Designing a minibinder against a periplasmic divalent cation tolerance protein

The target is a periplasmic divalent cation tolerance protein from Burkholderiales.

Target sequence: MLRDDDVVLVISNAPDMLLAKRMAHVLVEDGLAACVNLGAPVLSVYRWKGEVEGADEIPLWIKTTYARHQAVVQTLAQLHPYEVPEIIVLPVIGGIASYLDWVREQSSGVDSQ

Starting binder sequence: NRRIAPEFREEVIEIYRYYALSEQFLKDEGEELTEQEFDALFFAANDYVLDVKRSGGMSGEEKAAMLAAILARFNPRQQRILRKIVALLLRQ

A model of the two together, with the target as the first chain:
Amino acid sequence: MLRDDDVVLVISNAPDMLLAKRMAHVLVEDGLAACVNLGAPVLSVYRWKGEVEGADEIPLWIKTTYARHQAVVQTLAQLHPYEVPEIIVLPVIGGIASYLDWVREQSSGVDSQ
Amino acid sequence: NRRIAPEFREEVIEIYRYYALSEQFLKDEGEELTEQEFDALFFAANDYVLDVKRSGGMSGEEKAAMLAAILARFNPRQQRILRKIVALLLRQ
């Protein structure tokens, strides 16, 4: 059972770097996420509407809290251009305390800086 | 990419066009920006302009208040540049 201040990782994949950057900037500037890592392109292989396809995508690794995770998912769904966007939430079961505390501070969405 | 929803295809094309247009416009104006600084200003401006264009009843006072809130995130030089991008994109 996750508590509001537990740190979570939200993962998505964007069709390109420009759209990934847009998502990252909105999330951080709105205080919904402490940090978004944008990765090197990955090759995604999947079946879509009957066909096996491949496409390059940009991974997003979004550090936030359980309290914010629904707002992050909703914001990504509004920005993400896919019909079925990949947006999944994973618990962070531990880490270095100073980093986890920093994530909590930066994901408050208020003047708790 | 066939996974892009049809209703987003025009918006995706437009954001690429506006990004390139804004970058060239600022270069022509003699503004020197890092990529990170330009990205922050462009995305703020673009999101504001999209909100304004999609809102069918936003008053001039409401538009000014929203822009002021966005500008408050930036220093005076960046605010001037942001206003230039906003003006450019509103003409599109």
């Amino acid at each position: 059972m996750l508590r509001d201040d537990d740190v979570v990782l939200v993962i998505s994949n964007a069709p390109d770097m420009l759209l990934a950057k847009r998502m990252a900037h909105v999330l951080v500037e709105d205080g919904l996420a402490a940090c978004v890592n944008l990765g090197a392109p990955v090759l995604s292989v999947y079946r879509w509407k009957g066909e096996v396809e491949g496409a390059d995508e940009i991974p997003l690794w979004i550090k936030t809290t359980y309290a914010r995770h629904q707002a992050v998912v909703q914001t990504l769904a509004q920005l993400h251009p896919y019909e079925v966007p990949e947006i999944i939430v994973l618990p962070v079961i531990g880490g270095i305390a100073s980093y986890l505390d920093w994530v909590r501070e930066q994901s408050s969405g208020v003047d708790s800086q | 990419n066939r996974r892009i929803a049809p209703e987003f295809r025009e918006e995706v094309i437009e954001i690429y066009r506006y990004y390139a247009l804004s970058e060239q416009f600022l270069k022509d104006e003699g503004e020197e920006l890092t990529e990170q600084e330009f990205d922050a200003l462009f995305f703020a401006a673009n999101d504001y302009v999209l909100d304004v264009k999609r809102s069918g009843g936003m008053s001039g006072e409401e538009k000014a208040a929203m822009l002021a809130a966005i500008l408050a995130r930036f220093n005076p030089r960046q605010q001037r540049i942001l206003r230039k991008i906003v003006a450019l994109l509103l003409r599109q």

Every structure and outcome here is a computed view of the interface, and none comes from a laboratory measurement.

1. F43H changes a residue in the binder's second helix that rests against the target's Leu18, Lys21, Arg22 and His25. The substitution is predicted to diminish binding sharply. His43 keeps the other contacts but loses Leu18, which the binder's Ile15 now touches. The smaller, more polar ring is probably a poor match for leucine and the nonpolar stems of lysine and arginine.

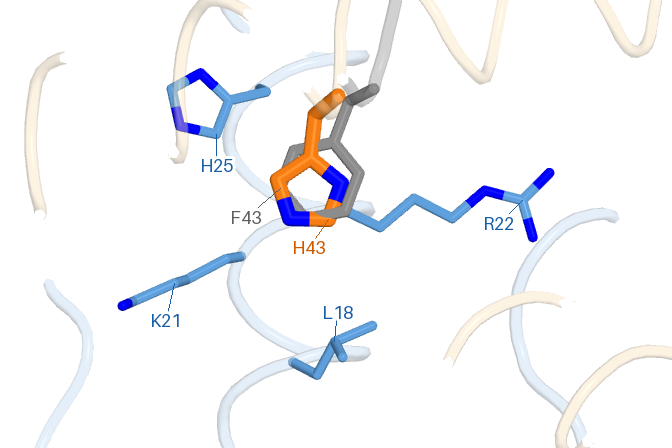
F43H beside the target's Leu18, Lys21, Arg22 and His25, with the old side chain gray, the new one orange and target residues blue. Here and below, any dashes link polar atoms that lie close in one sampled model; the description keeps to bonds found in a majority of the models.

2. R3E reverses a charge in the binder's N-terminal loop, where Arg3 lies against the target's Tyr46, Trp48 and Tyr82, hydrogen-bonds to both tyrosines and forms a salt bridge with Glu57. Predicted binding diminishes. Glu3 keeps the backbone hydrogen bond to the target's Glu83 and pairs with Lys49, but this apparently cannot replace the aromatic contacts and the Glu57 bridge.

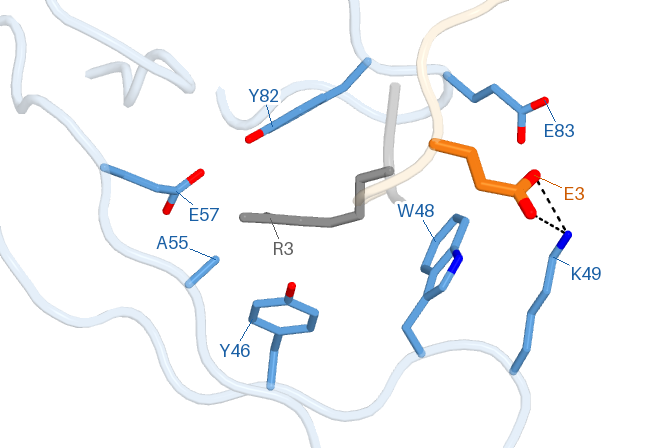
R3E with the target's Tyr46, Trp48, Lys49, Glu57 and Tyr82.

3. R3F puts a ring in place of the same arginine, among the target's aromatics and Glu57. This is predicted to diminish binding. Phe3 retains Trp48 and the backbone bond to Glu83 but loses both tyrosines and the salt bridge, suggesting that the site needs arginine's charged, hydrogen-bonding tip as well as its bulk.

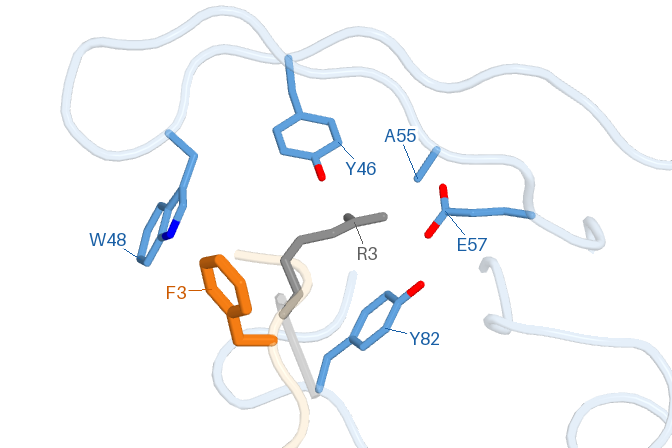
R3F among the target's Tyr46, Trp48, Glu57 and Tyr82.

4. R2I replaces the binder's Arg2, which leans on the target's Trp48, makes a backbone hydrogen bond with it and pairs with Glu53. Binding is predicted to diminish. Ile2 moves over to the target's Tyr46, Ala55, Glu57 and Tyr82, while the binder's Arg3 loses Tyr46. The isoleucine seems to rearrange the loop by competing for its neighbor's site.

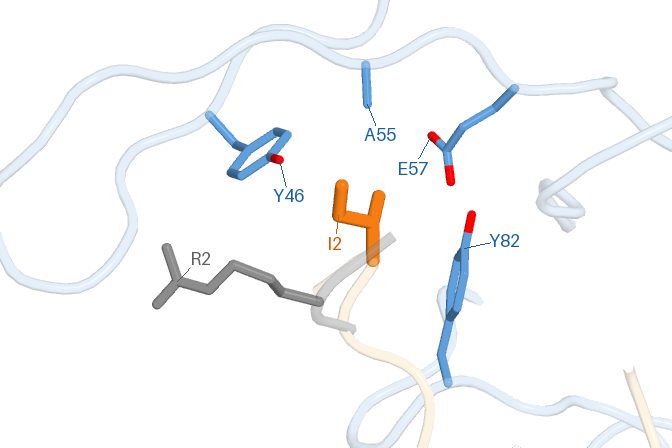
R2I near the target's Tyr46, Ala55, Glu57 and Tyr82, with the old binder laid onto the new pose.

5. R3L+L50K removes the binder's Arg3 from its aromatic site and changes Leu50, which only grazes the target's Arg22. The pair is predicted to diminish binding severely. The binder can no longer be placed reliably, so there are no new contacts to interpret. Losing Arg3 is a plausible cause, but this variant cannot separate the substitutions.

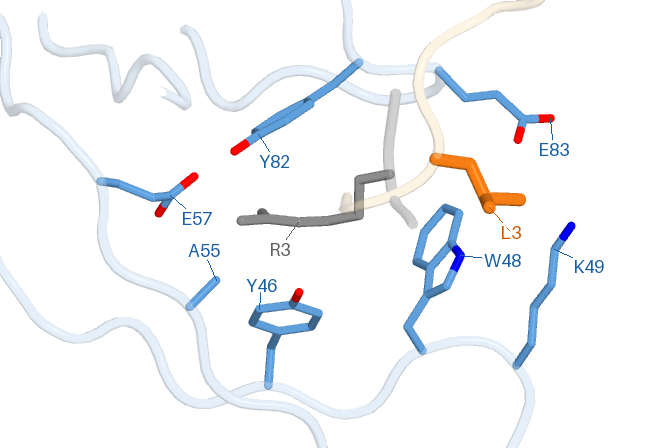
R3L with the target's Tyr46, Trp48, Glu57 and Tyr82.

6. R2G strips away the binder side chain that meets the target's Trp48 and Glu53. Predicted binding is essentially unchanged, and the parent sequence stays. Gly2 hardly reaches Trp48, so the Glu53 salt bridge looks dispensable. The cost of R2I therefore probably comes from what isoleucine does to the loop.

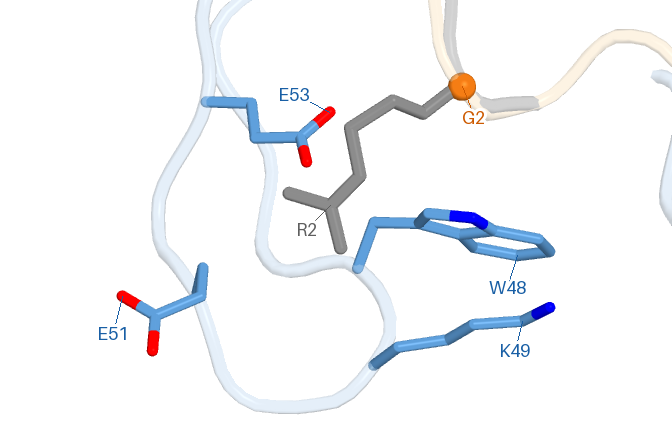
R2G near the target's Trp48 and Glu53.

7. R3H+F43V alters both the binder's arginine at the aromatic site and its phenylalanine on the target helix bearing Leu18 and His25. A steep drop in binding is predicted, and no dependable arrangement of the complex emerges. Both positions have been sensitive on their own, so either shorter side chain could be responsible.

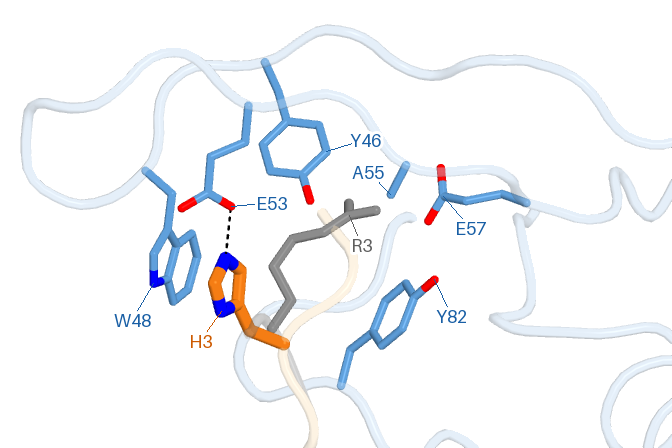
R3H with the target's Tyr46, Trp48, Glu57 and Tyr82.

8. F43E puts an acid where the binder's ring covers the target's Leu18, Lys21, Arg22 and His25. It is predicted to diminish binding greatly, leaving the binder's position uncertain. The basic neighbors might seem to invite a carboxylate, but the result suggests that nonpolar coverage matters more here than charge pairing.

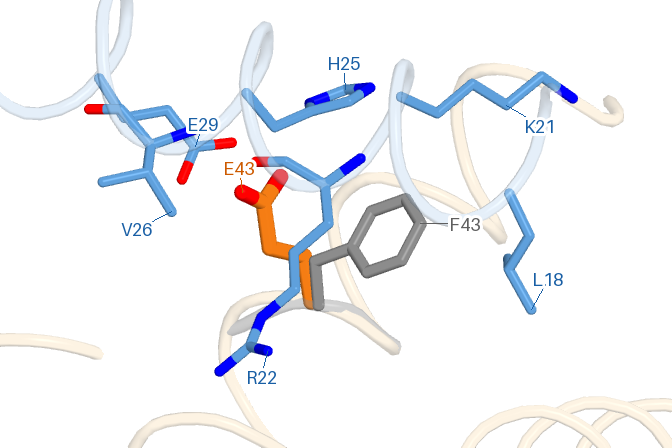
F43E near the target's Leu18, Lys21, Arg22 and His25, with the variant laid onto the earlier design's pose.

9. L50K, now alone, changes the second-helix leucine that brushes the target's Arg22. Binding is predicted to stay about the same, and the substitution is not kept. Lys50 brings a like charge near Arg22, perhaps tolerated because a flexible side chain at the rim can turn toward solvent. This points to R3L as the likelier problem in variant 5.

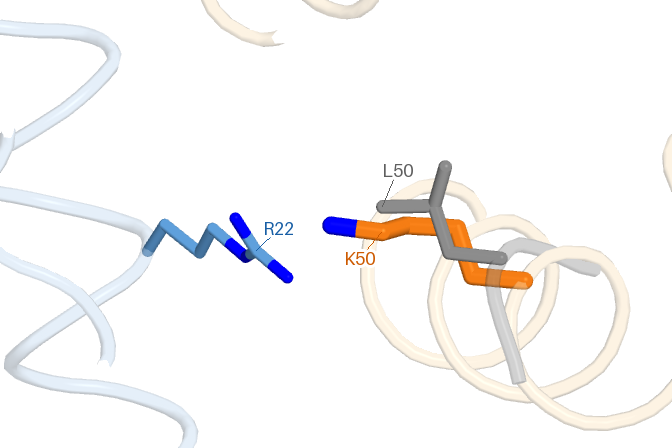
L50K beside the target's Arg22.

10. A44P replaces an alanine in the binder's second helix that has no persistent contact with the target. It is predicted to boost binding and enters the parent sequence. Pro44 sits against the target's Glu29, and the binder's Arg73 trades its salt bridge with that residue for a hydrogen bond to its backbone. The binder's Phe8 also reaches His80, and Ile15 reaches Leu18. Proline usually strains a helix, but here a small adjustment may seat the binder better.

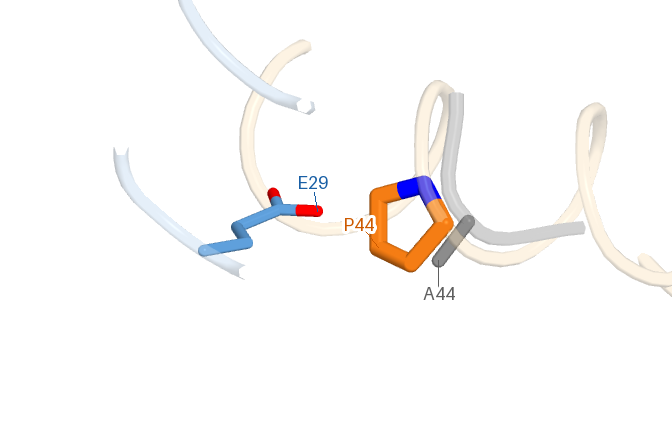
A44P beside the target's Glu29.

11. R3Y replaces the binder's Arg3, which in the new parent sequence contacts the target's Tyr46, Trp48, Tyr82 and Glu57. The variant is predicted to diminish binding sharply. Tyr3 only skims Pro81, Tyr82 and Glu83, losing even the backbone hydrogen bond, while the binder's Arg2 shifts onto the target's tyrosines. As with phenylalanine, a ring seems unable to reproduce arginine's reach and charge.

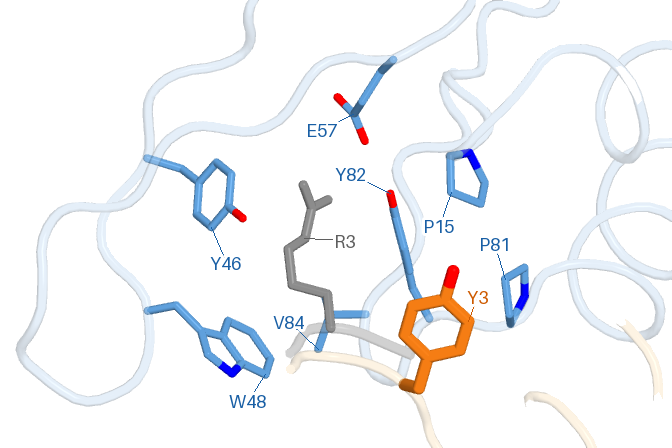
R3Y with the target's Tyr46, Trp48, Glu57, Pro81 and Tyr82.

12. Y16F+P44Q takes the hydroxyl from the binder's first-helix Tyr16, which hydrogen-bonds to the target's Asp16 and touches Leu18, and replaces the proline against Glu29. Predicted binding falls steeply, and the modelled complex is too uncertain to read. Losing the hydrogen bond, the proline or both could account for it.

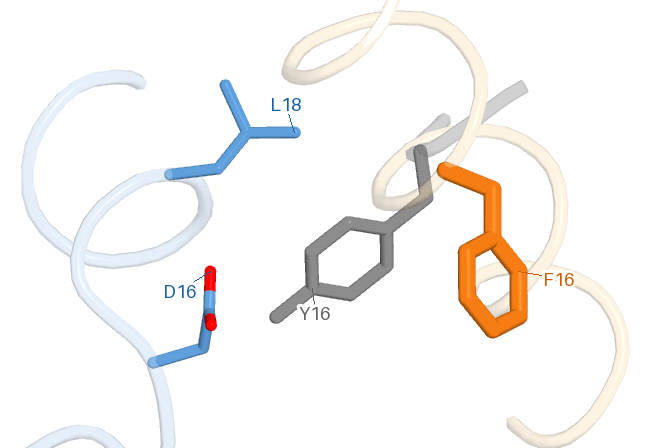
Y16F beside the target's Asp16 and Leu18.

13. I15F enlarges a residue in the binder's first helix that lies against the target's Leu18 and Arg22. The substitution is predicted to diminish binding. Phe15 adds the target's Leu19, but the binder's Val12 loses that contact and Glu11 loses its salt bridge with Arg22. The ring probably gains its place at its neighbors' expense.

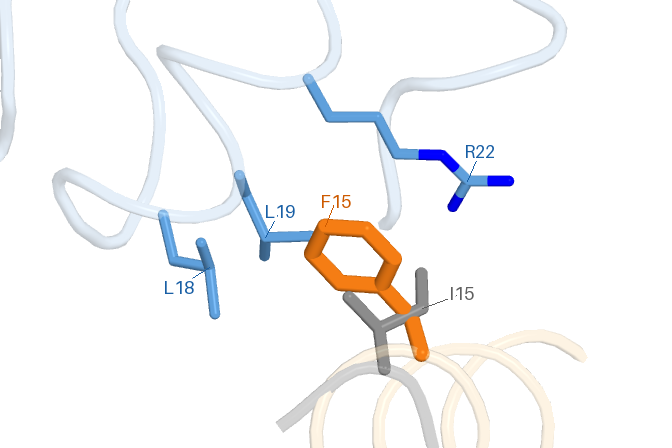
I15F among the target's Leu18, Leu19 and Arg22.

14. E11D+F43Y shortens the binder acid that pairs with the target's Arg22 and adds a hydroxyl to the ring over Leu18, Lys21, Arg22 and His25. Together they are predicted to diminish binding markedly. Asp11 makes no lasting contact, presumably being too short, and Tyr43 exchanges packing against Leu18 for a hydrogen bond to its backbone. Either change could carry the cost.

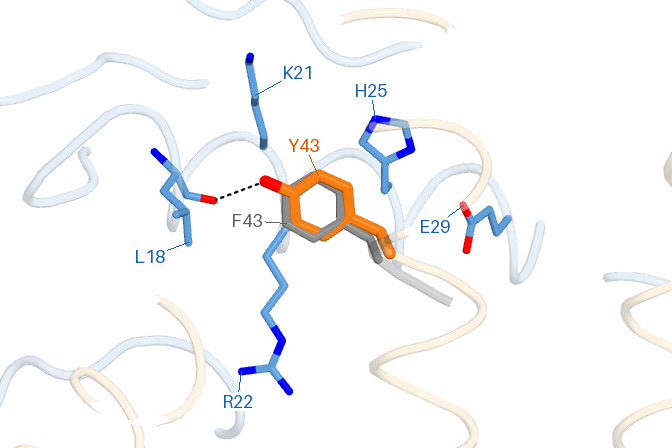
F43Y with the target's Leu18, Lys21, Arg22 and His25.

15. Y16K+D39N changes the binder's tyrosine at the target's Asp16 and Leu18, and neutralizes the aspartate paired with Lys21. Binding is predicted to diminish. Lys16 forms a salt bridge with Asp16 and still touches Leu18, but Asn39 is left with only glancing contacts, and Pro44 leaves the target's Glu29. The new ion pair apparently does not offset the losses, though neither substitution is isolated.

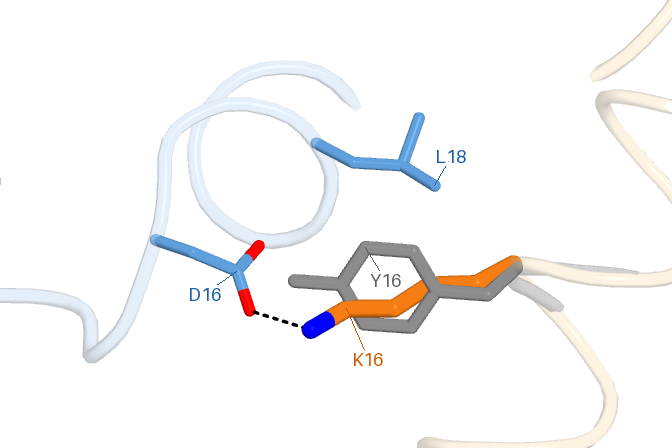
Y16K beside the target's Asp16 and Leu18.

16. Y16H puts a smaller ring where the binder's tyrosine meets the target's Asp16 and Leu18. This is predicted to boost binding, and His16 joins Pro44 in the parent sequence. It preserves the hydrogen bond to Asp16 and touches both Leu18 and Leu19, although the binder's Ile4 loses Pro81. A compact polar ring may nestle closer to the leucines while still satisfying the acid.

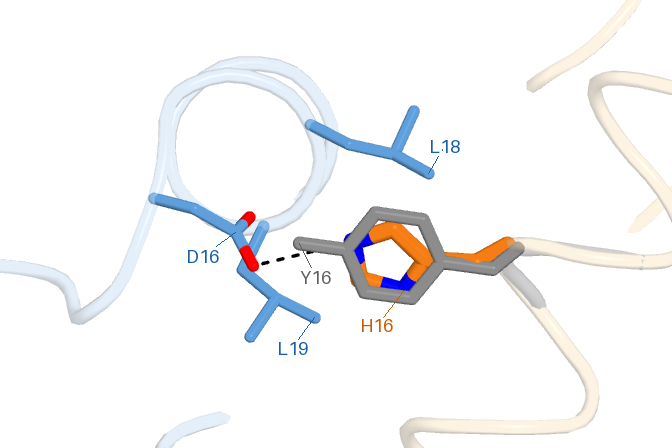
Y16H among the target's Asp16, Leu18 and Leu19.

17. F8K+D47R replaces the binder's Phe8, which rests on the target's Pro81, and Asp47, which pairs with Arg22 but lies near the like-charged Glu29. The pair is predicted to boost binding, and both are kept. Lys8 stays on Pro81 and hydrogen-bonds to the backbone of Gln78, while Ile4 regains Pro81. Arg47 lies against the target's Val26 and forms salt bridges with Glu29 and Asp30. Turning repulsion into attraction plausibly helps, as may the new hydrogen bond, but their shares are unknown.

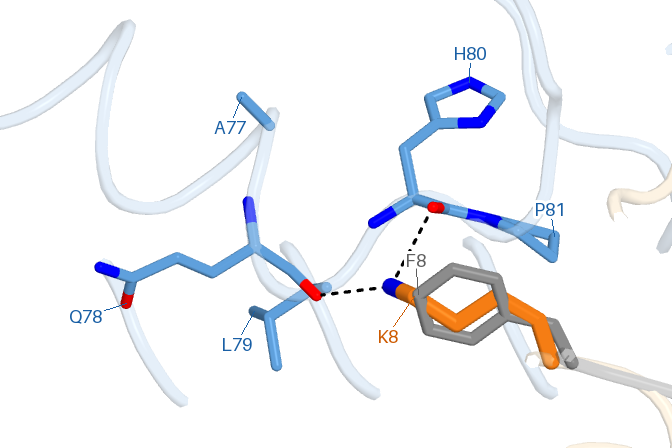
F8K near the target's Gln78 and Pro81.

The best design carries F8K+Y16H+A44P+D47R. It is predicted to bind far better than the starting sequence, and its interface is modelled with confidence.

Final binder sequence: NRRIAPEKREEVIEIHRYYALSEQFLKDEGEELTEQEFDALFFPANRYVLDVKRSGGMSGEEKAAMLAAILARFNPRQQRILRKIVALLLRQ

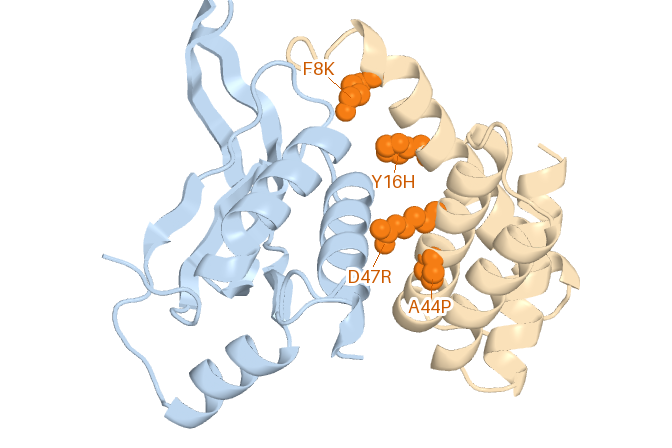
The final complex, with the target pale blue, the binder pale orange and side chains that differ from the start as orange spheres.

The predictions favor a binder with two anchors. Arg3 supplies a long, positive side chain for the target's Tyr46, Trp48, Tyr82 and Glu57, with the loop backbone hydrogen-bonded to Pro81 and Glu83. Phe43 supplies a nonpolar ring across the target's Leu18, Lys21, Arg22 and His25. Every variant that replaces either one is predicted to bind less well.

Around these, the predictions favor histidine at binder position 16, bonded to the target's Asp16 beside its leucines, isoleucine over phenylalanine at 15, and proline at 44 against Glu29. Lys8 and Arg47 are favored as a pair, facing the target's Gln78 backbone and its acidic Glu29 and Asp30. The binder's Glu11 and Asp39 are best left paired with Arg22 and Lys21, though neither is tested alone. Position 2 tolerates glycine and position 50 lysine. The changes to avoid are polar groups at 43, acids or rings at 3, and added hydrophobic contacts that displace a neighbor, as Ile2 and Phe15 appear to do.